The target was the small ribosomal subunit protein uS7c, a component of the plastid ribosome. Its site combined a partly hydrophobic helical surface with an arginine-rich stretch of helix and strand.

Target sequence: MARIKIKKNLQSTEFVEILNQILMKNGKNKLASRIIQKSLNIISDQTNEDALEVLEKAIRNTTPSVDIQTRRIGGAVYPIPVELHINRGIYRAIRWIVDSAKKRSGKTLDINLSNEILDASKKLGNAFRKKEEVHKIAEKNPRPQKRKKKPGGKKK

The starting design was a helical minibinder of 94 residues: SNYLSPTLKKFYEDIAEDLKKVFEEKKEDLLEVKEELKERRDEYSPEEYEEKLEDLIEEFEEFMEKNIDENGGMEEAEKVKEEVLEEFKEKIYQ

Backbone model:
């Protein structure tokens, strides 16, 4: 009964709408809705769960909390982890799911998308591994915001 | 369809607002590079120095365009890009 404030931003239908926008951007516009519906039907047929709940779980599992931004320091480029706003993370997760589905071989996109969503919902698949890779890079690079403003502001 | 629900419009507006912070940080990094170039200005002809400043502008614009593409920016993020780019252009020639 405590659902009132847990979902601040998006419902399952909005996740589908964002997915549709990303697919339209990367492919033929008229086919995007059809591919998504076929993928959800495949998920519904293969599980005893609601396909929209599976999609939501897949997105939650693949949503990063950090971004890696490169910084140019004296001609060298360094990976710097930064905090990632939740909406940017959600978009990134959906983008990774679509990109990973398109890279799968041997099957049509509706099948590959359904498989990538199912895998991501189980913390498996290439989109989930991409999220893990980003978090691993963030763990290996120290946070730049440990320092407080120095008293007096003297330069060394 | 070009329709965005109020919830999705807010979603993309929040992305644009956060991208502004990312763009402002990159702007400061590139202005530091410009200050280093300025300290070594006598190593270049006026044309070479101007070309290096134009390269920084292009680098910044490409950075922002890539981030908008990767993060789902819409009309609001493009507005933010134009505003920050204009500020950068004003400062880089100081």
């Amino acid at each position: 009964m405590a659902r009132i404030k847990i979902k601040k931003n998006l419902q399952s239908t909005e996740f589908v709408e964002i997915l549709n926008q990303i697919l339209m951007k990367n492919g033929k516009n008229k086919l995007a809705s059809r591919i998504i519906q076929k993928s959800l039907n495949i998920i519904s047929d293969q599980t005893n769960e609601d396909a929209l709940e599976v999609l939501e779980k897949a997105i939650r599992n693949t949503t990063p909390s950090v971004d890696i931004q490169t910084r140019r320091i004296g001609g060298a480029v360094y990976p710097i982890p930064v905090e990632l706003h939740i909406n940017r993370g959600i978009y990134r997760a959906i983008r990774w799911i679509v990109d990973s589905a398109k890279k799968r071989s041997g099957k049509t996109l509706d099948i590959n998308l359904s498989n990538e969503i199912l895998d991501a919902s189980k913390k498996l698949g290439n989109a989930f591994r991409k999220k893990e890779e980003v978090h691993k890079i963030a763990e290996k690079n120290p946070r730049p915001q440990k320092r407080k403003k120095k008293p007096g502001g003297k330069k060394k | 369809s070009n329709y965005l629900s109020p919830t999705l419009k807010k979603f993309y507006e929040d992305i644009a607002e956060d991208l502004k912070k990312v763009f402002e940080e990159k702007k400061e990094d590139l202005l530091e590079v410009k200050e280093e170039l300025k300290e070594r200005r006598d190593e270049y002809s006026p044309e070479e120095y101007e070309e290096k400043l134009e390269d920084l502008i292009e680098e910044f614009e490409e950075f922002m365009e890539k981030n908008i593409d990767e993060n789902g920016g819409m009309e609001e993020a493009e507005k933010v890009k134009e505003e920050v780019l204009e500020e950068f252009k004003e400062k880089i020639y100081q």

All structures and outcomes here were predicted by a model, and none was measured.

On the binder's first helix, F11 nestled among target L10, I18, N87, I90 and Y91, while I15, D18 and L19 gathered around target R88. Binder D29, E59 and D69 formed salt bridges with target R71, R72 and R95, respectively. This design was the initial template, meaning the best design so far, on which new mutations were made.

Together, S5R, D18T and F63T rendered the binder far less potent in predicted binding. Binder D18 had lain against target H85 and R88 and paired with the arginine's charge, whereas S5 and F63 only grazed the target. The variant could not be placed reliably, so the lost carboxylate was a plausible but unproven cause.

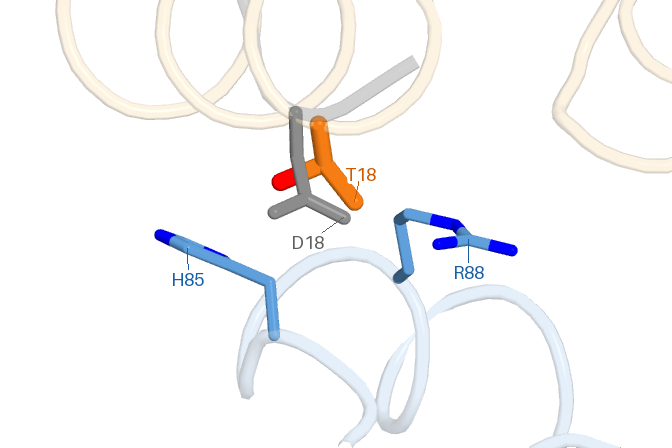
D18T laid onto the earlier design's pose, with the old side chain gray, the new one orange, and target H85 and R88 blue. Only one of the repeated predictions is pictured each time, with dashes for its possible hydrogen bonds; the text goes by what most predictions agree on, which may be fewer bonds.

Carrying D18E, V33L and F63P, the binder was predicted to bind worse than the template. E18 kept the salt bridge to target R88 and added a hydrogen bond to the H85 backbone, while L33, like the valine, just brushed target R72. P63 lost a faint contact with target Q69, and a proline within the second helix may have cost more by straining the backbone.

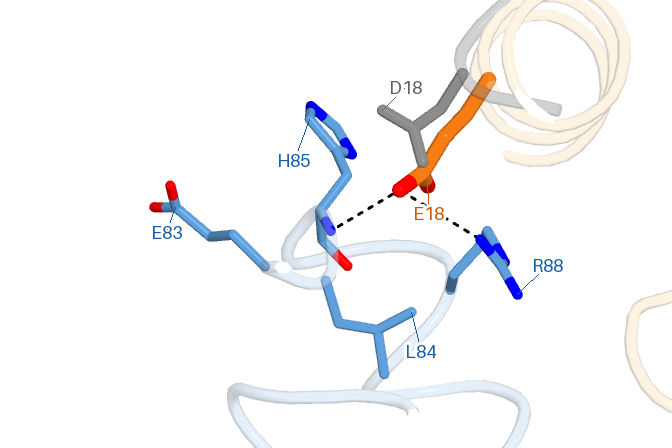
D18E beside target E83, L84, H85 and R88.

Once D14L, D18Y and N71E were introduced, the binder became far weaker in the prediction, with no dependable binding mode. Binder D14 had hydrogen-bonded to target N87, D18 had paired with R88, and N71 had hydrogen-bonded to R88 and R92. Changing two partners of target R88 at once may have been the trouble.

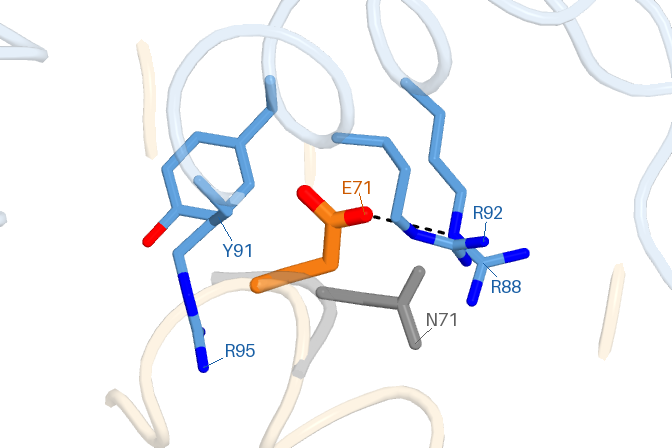
N71E with target R88, Y91, R92 and R95.

By the model's reckoning, the F11N, L56D and G72M variant was a much weaker binder than the template, and its position was uncertain. A small amide at binder position 11 could hardly fill the hydrophobic space the ring had occupied. L56 and G72 had only skimmed target R72 and Y91, though replacing them might have disturbed the binder's own fold.

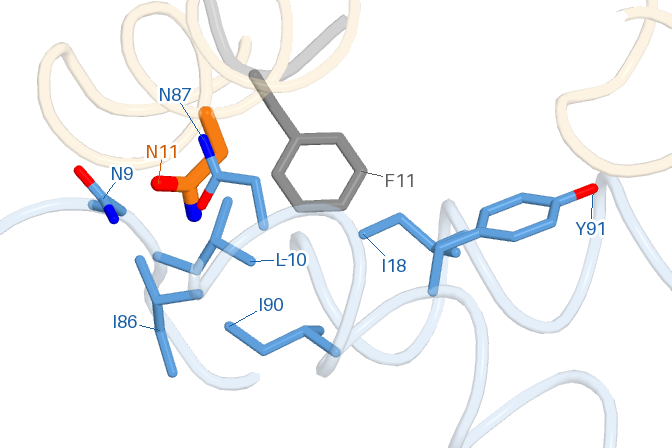
F11N laid onto the earlier design's pose, among target L10, I18, N87, I90 and Y91.

L19P alone rendered the binder far less potent in modelled binding. The leucine had rested on target R88, and no convincing complex emerged with proline. Since proline lacks the amide hydrogen a helix needs, it probably distorted the segment bearing binder I15 and D18 as well.

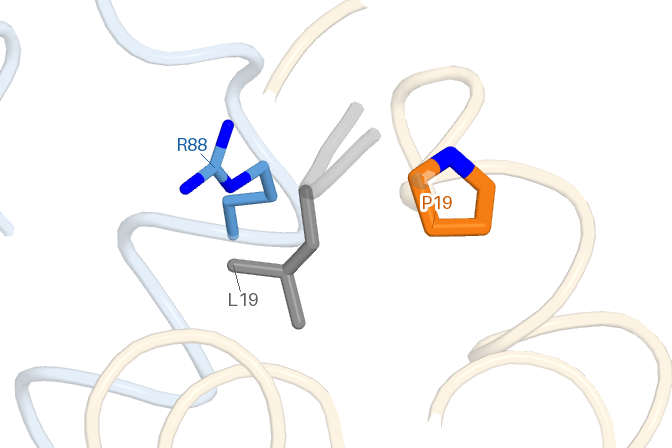
L19P next to target R88.

Carrying N71D, the binder was predicted to bind better than the template. The asparagine's hydrogen bonds to target R88 and R92 became salt bridges, and binder N67 gained a hydrogen bond to R88. Aspartate has nearly the same shape, so it probably supplied charge between the arginines without upsetting the fit. This design became the template.

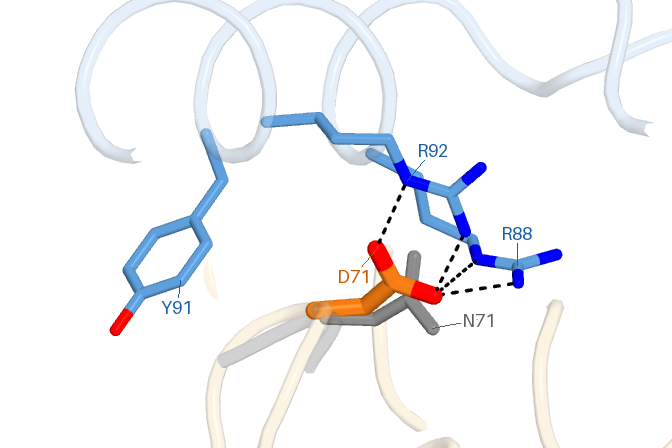
N71D with target R88, Y91 and R92.

With E32L, E59Q and E70G introduced, the computed binding became weaker. Binder E59 had formed a salt bridge with target R72, which neutral Q59 scarcely reached. Position 32 had no lasting contact either way, and G70 gave up a glancing one with target R92. Lost charge and glycine's poor helix propensity could both have contributed.

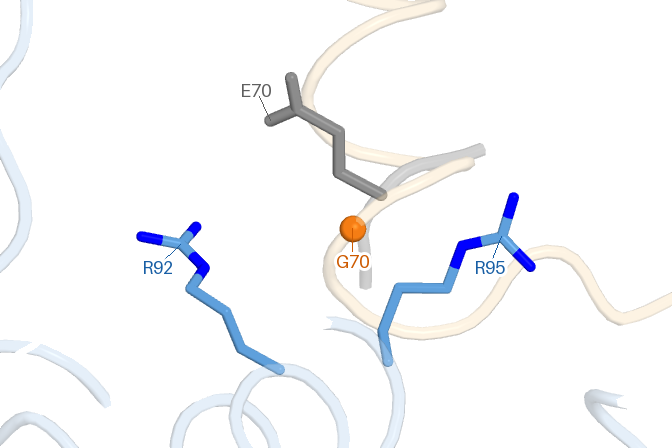
E70G near target R92 and R95.

The model judged the T7N, F11Y and D29Y variant a weaker binder than the template. N7 added a hydrogen bond to target E14, Y11 to the backbone of N87 and Y91, and Y29 to the backbone of R72. However, the ring at 11 no longer met target I90, the salt bridge to target R71 disappeared, and binder D14 let go of N87. The new hydrogen bonds apparently did not repay those losses.

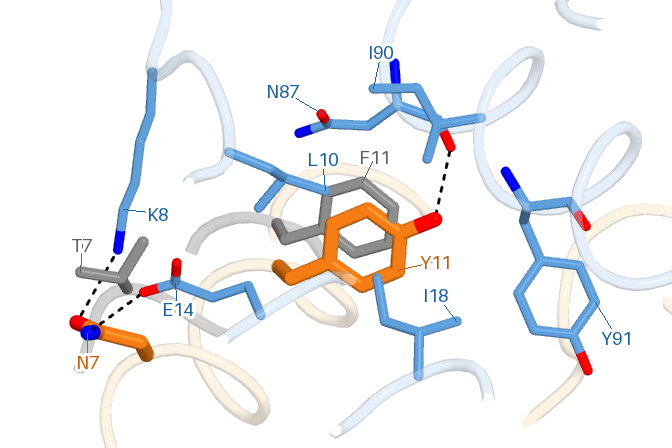
F11Y and T7N with target L10, E14, I18, N87, I90 and Y91.

D29H rendered the binder less potent in predicted binding. Histidine lay against target R71 but did not replace the aspartate's salt bridge. Elsewhere, binder L19 came away from target R88 and D69 lost its salt bridge to R95, so the cost may have been spread across the interface.

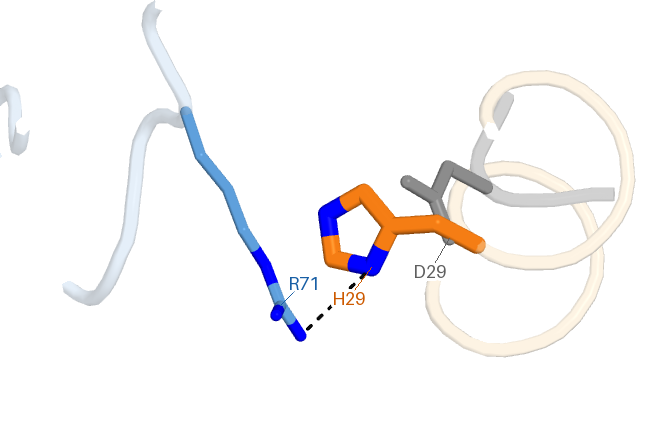
D29H beside target R71.

Carrying F11L, I15M and D29K, the binder was expected to bind far worse than the template, and it could not be positioned with confidence. The mutations shrank the side chain in the target's hydrophobic patch, replaced the isoleucine against target N87 and R88, and put a positive charge where D29 had paired with target R71. Any of these could have hurt.

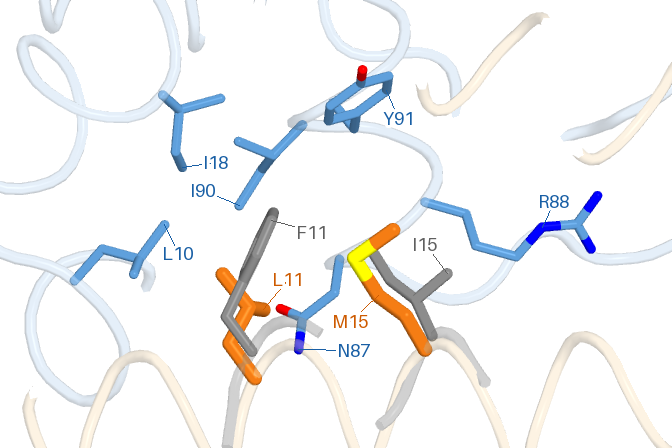
F11L and I15M laid onto the earlier design's pose, with target L10, I18, N87, R88, I90 and Y91.

Once Y12F, K26Q and E78Y were introduced, the design became a tighter binder in the model. F12 stayed against target Y91 but gave up the tyrosine's contacts with Q21, which binder L4 now touched. Q26 hydrogen-bonded to target R71, where the lysine had made no stable contact and may have been repelled. Position 78, on the third helix, remained off the interface. No mutation could be credited alone, and all three passed into the template.

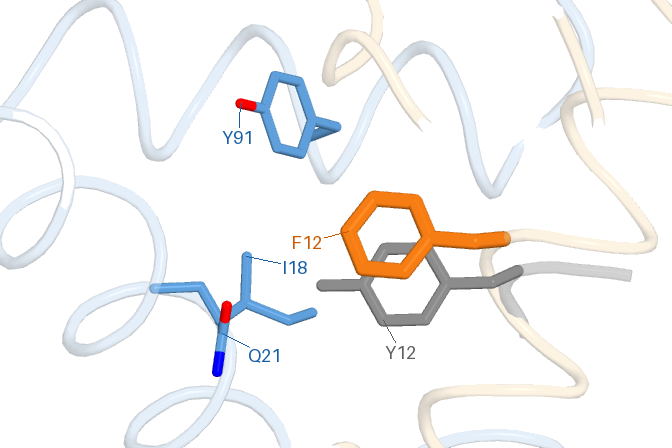
Y12F with target I18, Q21 and Y91.

By the model's reckoning, the D14L variant was about as good a binder as the template. Leucine gave up the hydrogen bond to target N87 and only grazed it and H85, while binder F11 gained a backbone hydrogen bond to N87 and V33 settled against target R72. The aspartate thus seemed dispensable, but the template stayed unchanged.

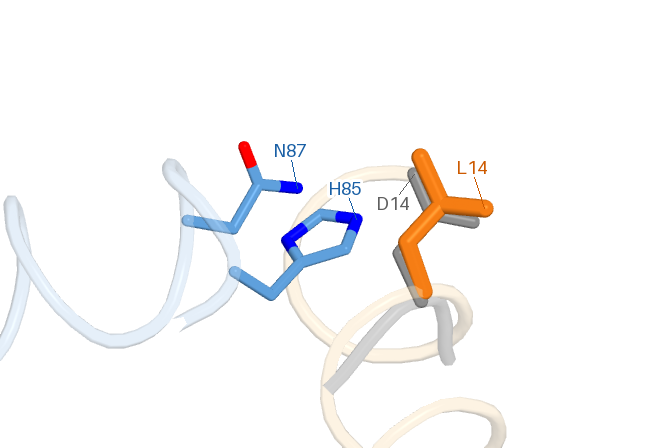
D14L near target H85 and N87.

Combined, D14L, D29H and N67M rendered the binder more potent in predicted binding. M67 traded a hydrogen bond to target Q69 for packing against both Q69 and R88. H29 again lost the salt bridge and leaned on target R71, but now also hydrogen-bonded to the R72 backbone, while L14 remained peripheral. Since D14L alone had been neutral and D29H unfavorable, methionine was a tempting explanation, but D29H had been tested on an older template and N67M never alone. All three were carried forward.

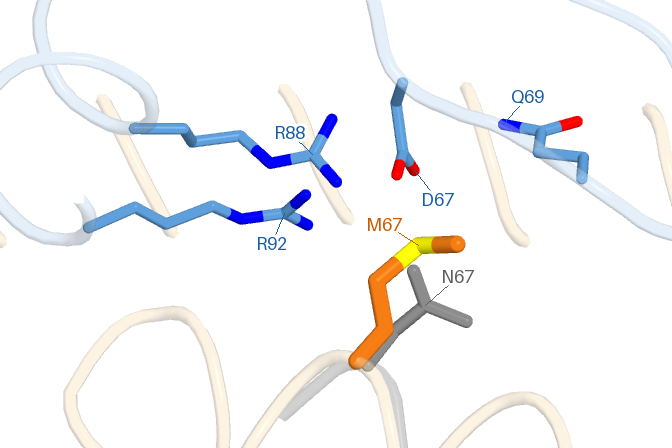
N67M among target D67, Q69, R88 and R92.

Carrying S5R, D18E and E59D, the binder was computed to bind far worse than the new template. R5 exchanged hydrogen bonds with target E17 for a salt bridge, and D59 kept the pairing with target R72. E18, however, made no salt bridge to target R88 this time, and binder M67 also left that arginine. A looser hold on R88 may explain part of the drop.

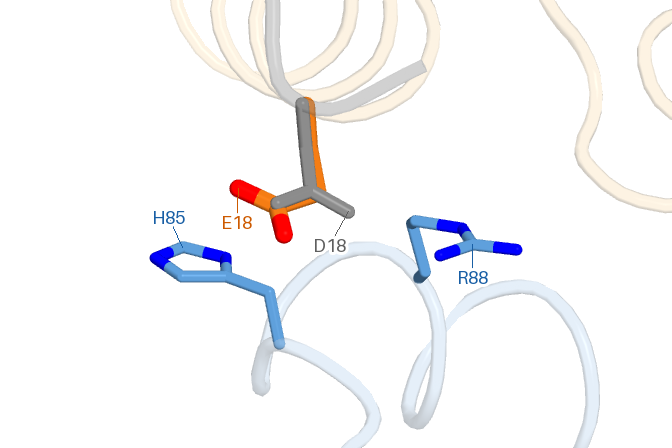
D18E with target H85 and R88.

Once L56M was introduced, predicted binding became neither appreciably tighter nor weaker. Both side chains merely skimmed target R72, and the loss of binder V33's contact with that arginine seemed to matter little. The mutation was not kept.

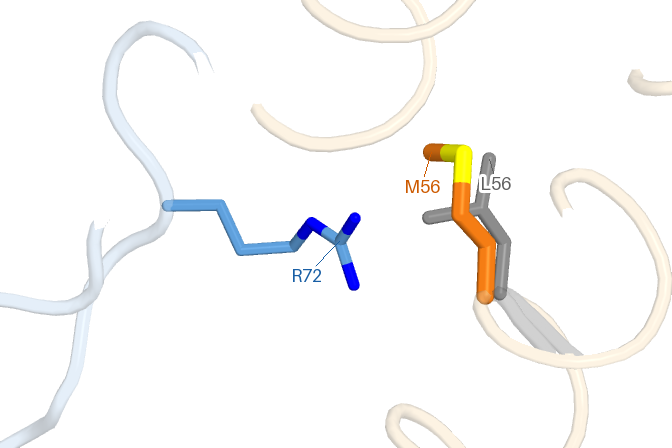
L56M beside target R72.

In the model's estimation, the L14H, L19M and E59D variant was a weaker binder than the template. H14 was as marginal as the leucine, but M19 lost the contact with target R88, and D59 lost the salt bridge to target R72. Aspartate had made that bridge in an earlier design, so its shorter reach was unlikely to be the whole explanation.

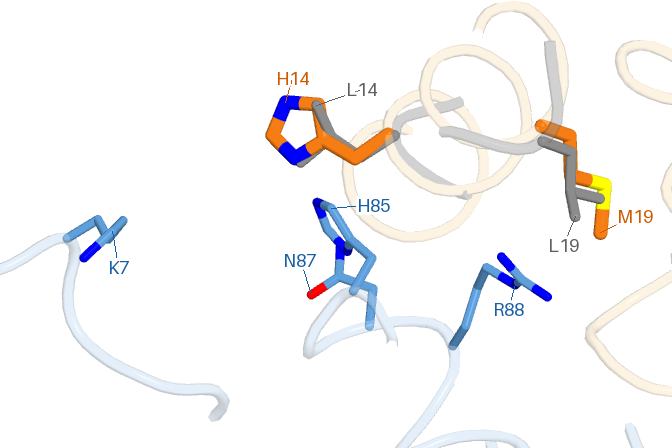
L14H and L19M with target K7, H85, N87 and R88.

T7R, D18Y and D71Q rendered the binder far less potent in the prediction, leaving no trustworthy complex to inspect. T7 had rested against target E14, while binder D18 and D71 had both formed salt bridges with target R88, and D71 with R92 too. Neutralizing both acids probably undermined that part of the interface.

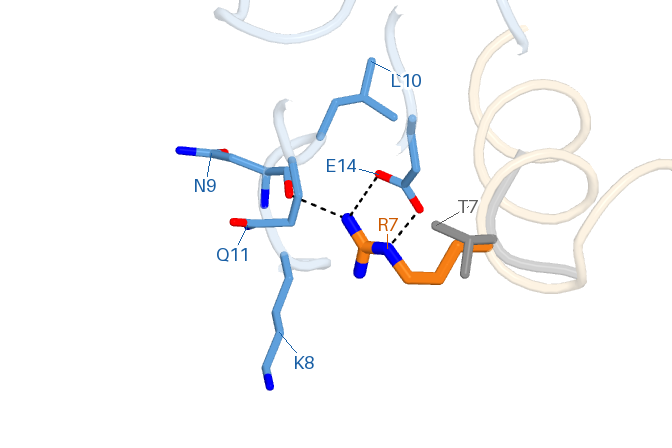
T7R near target K8, N9, L10, Q11 and E14.

Carrying S1Y, F12M and H29W, the binder was predicted to bind far worse than the template. Y1 lost faint contacts with target Q21 and M24, and M12 still met target Y91. W29 lay on target R71 without histidine's hydrogen bond to the R72 backbone, while binder V33 and M67 parted from target R72 and R88. The bulky indole may have shifted the fit, though its effect was not isolated.

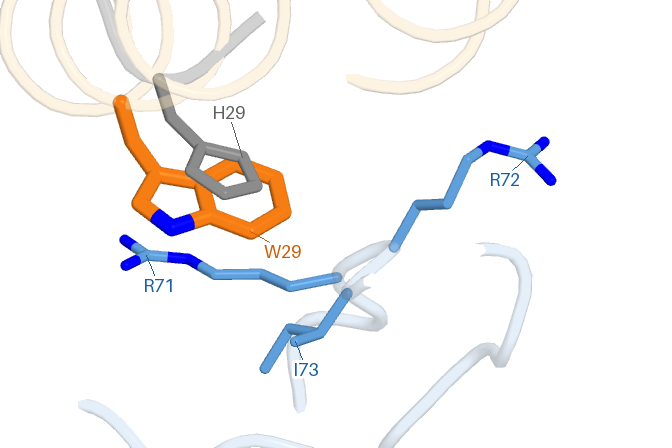
H29W with target R71, R72 and I73.

The best design overall therefore carried Y12F, D14L, K26Q, D29H, N67M, N71D and E78Y. It was predicted to bind far better than the starting design, with a confidently modelled interface.

Final sequence: SNYLSPTLKKFFELIAEDLKKVFEEQKEHLLEVKEELKERRDEYSPEEYEEKLEDLIEEFEEFMEKMIDEDGGMEEAYKVKEEVLEEFKEKIYQ

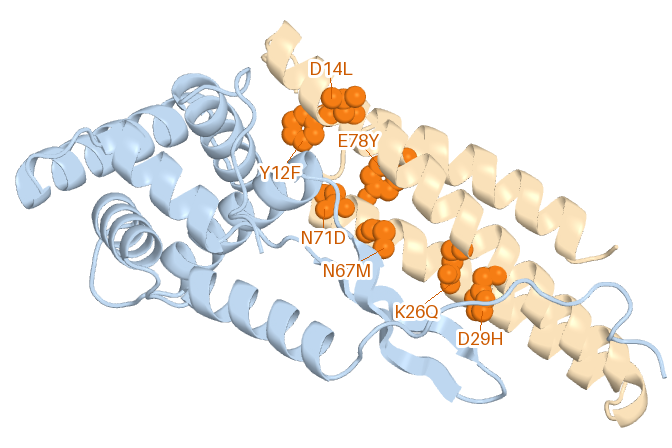
The whole final complex, with the target pale blue, the binder pale orange, and side chains that differ from the start as orange spheres.

For this target, the predictions favored a hydrophobic anchor beside a cluster of acids. The anchor was binder F11, set among target L10, I18, I90 and Y91 and supported by L8 and F12. Around target R88, they favored aspartates at binder positions 18 and 71, with nonpolar I15, L19 and M67 lying along the arginine. N71D, which also engaged target R92, was the only gain traced to a single mutation. Binder E59, D69 and E70 supplied further acids for target R72, R95 and R92. Near target R71, the best design used Q26, H29 and a salt bridge from E25, although histidine was favored only alongside other changes.

Binder positions 14 and 56 tolerated some substitution. The predictions disfavored proline in the interface helices, as well as designs that replaced F11 or D18 or removed the charge at 59 or 71, though these replacements always came with other mutations. Extra hydrogen bonds did not ensure better predicted binding when packing or salt bridges were lost in exchange.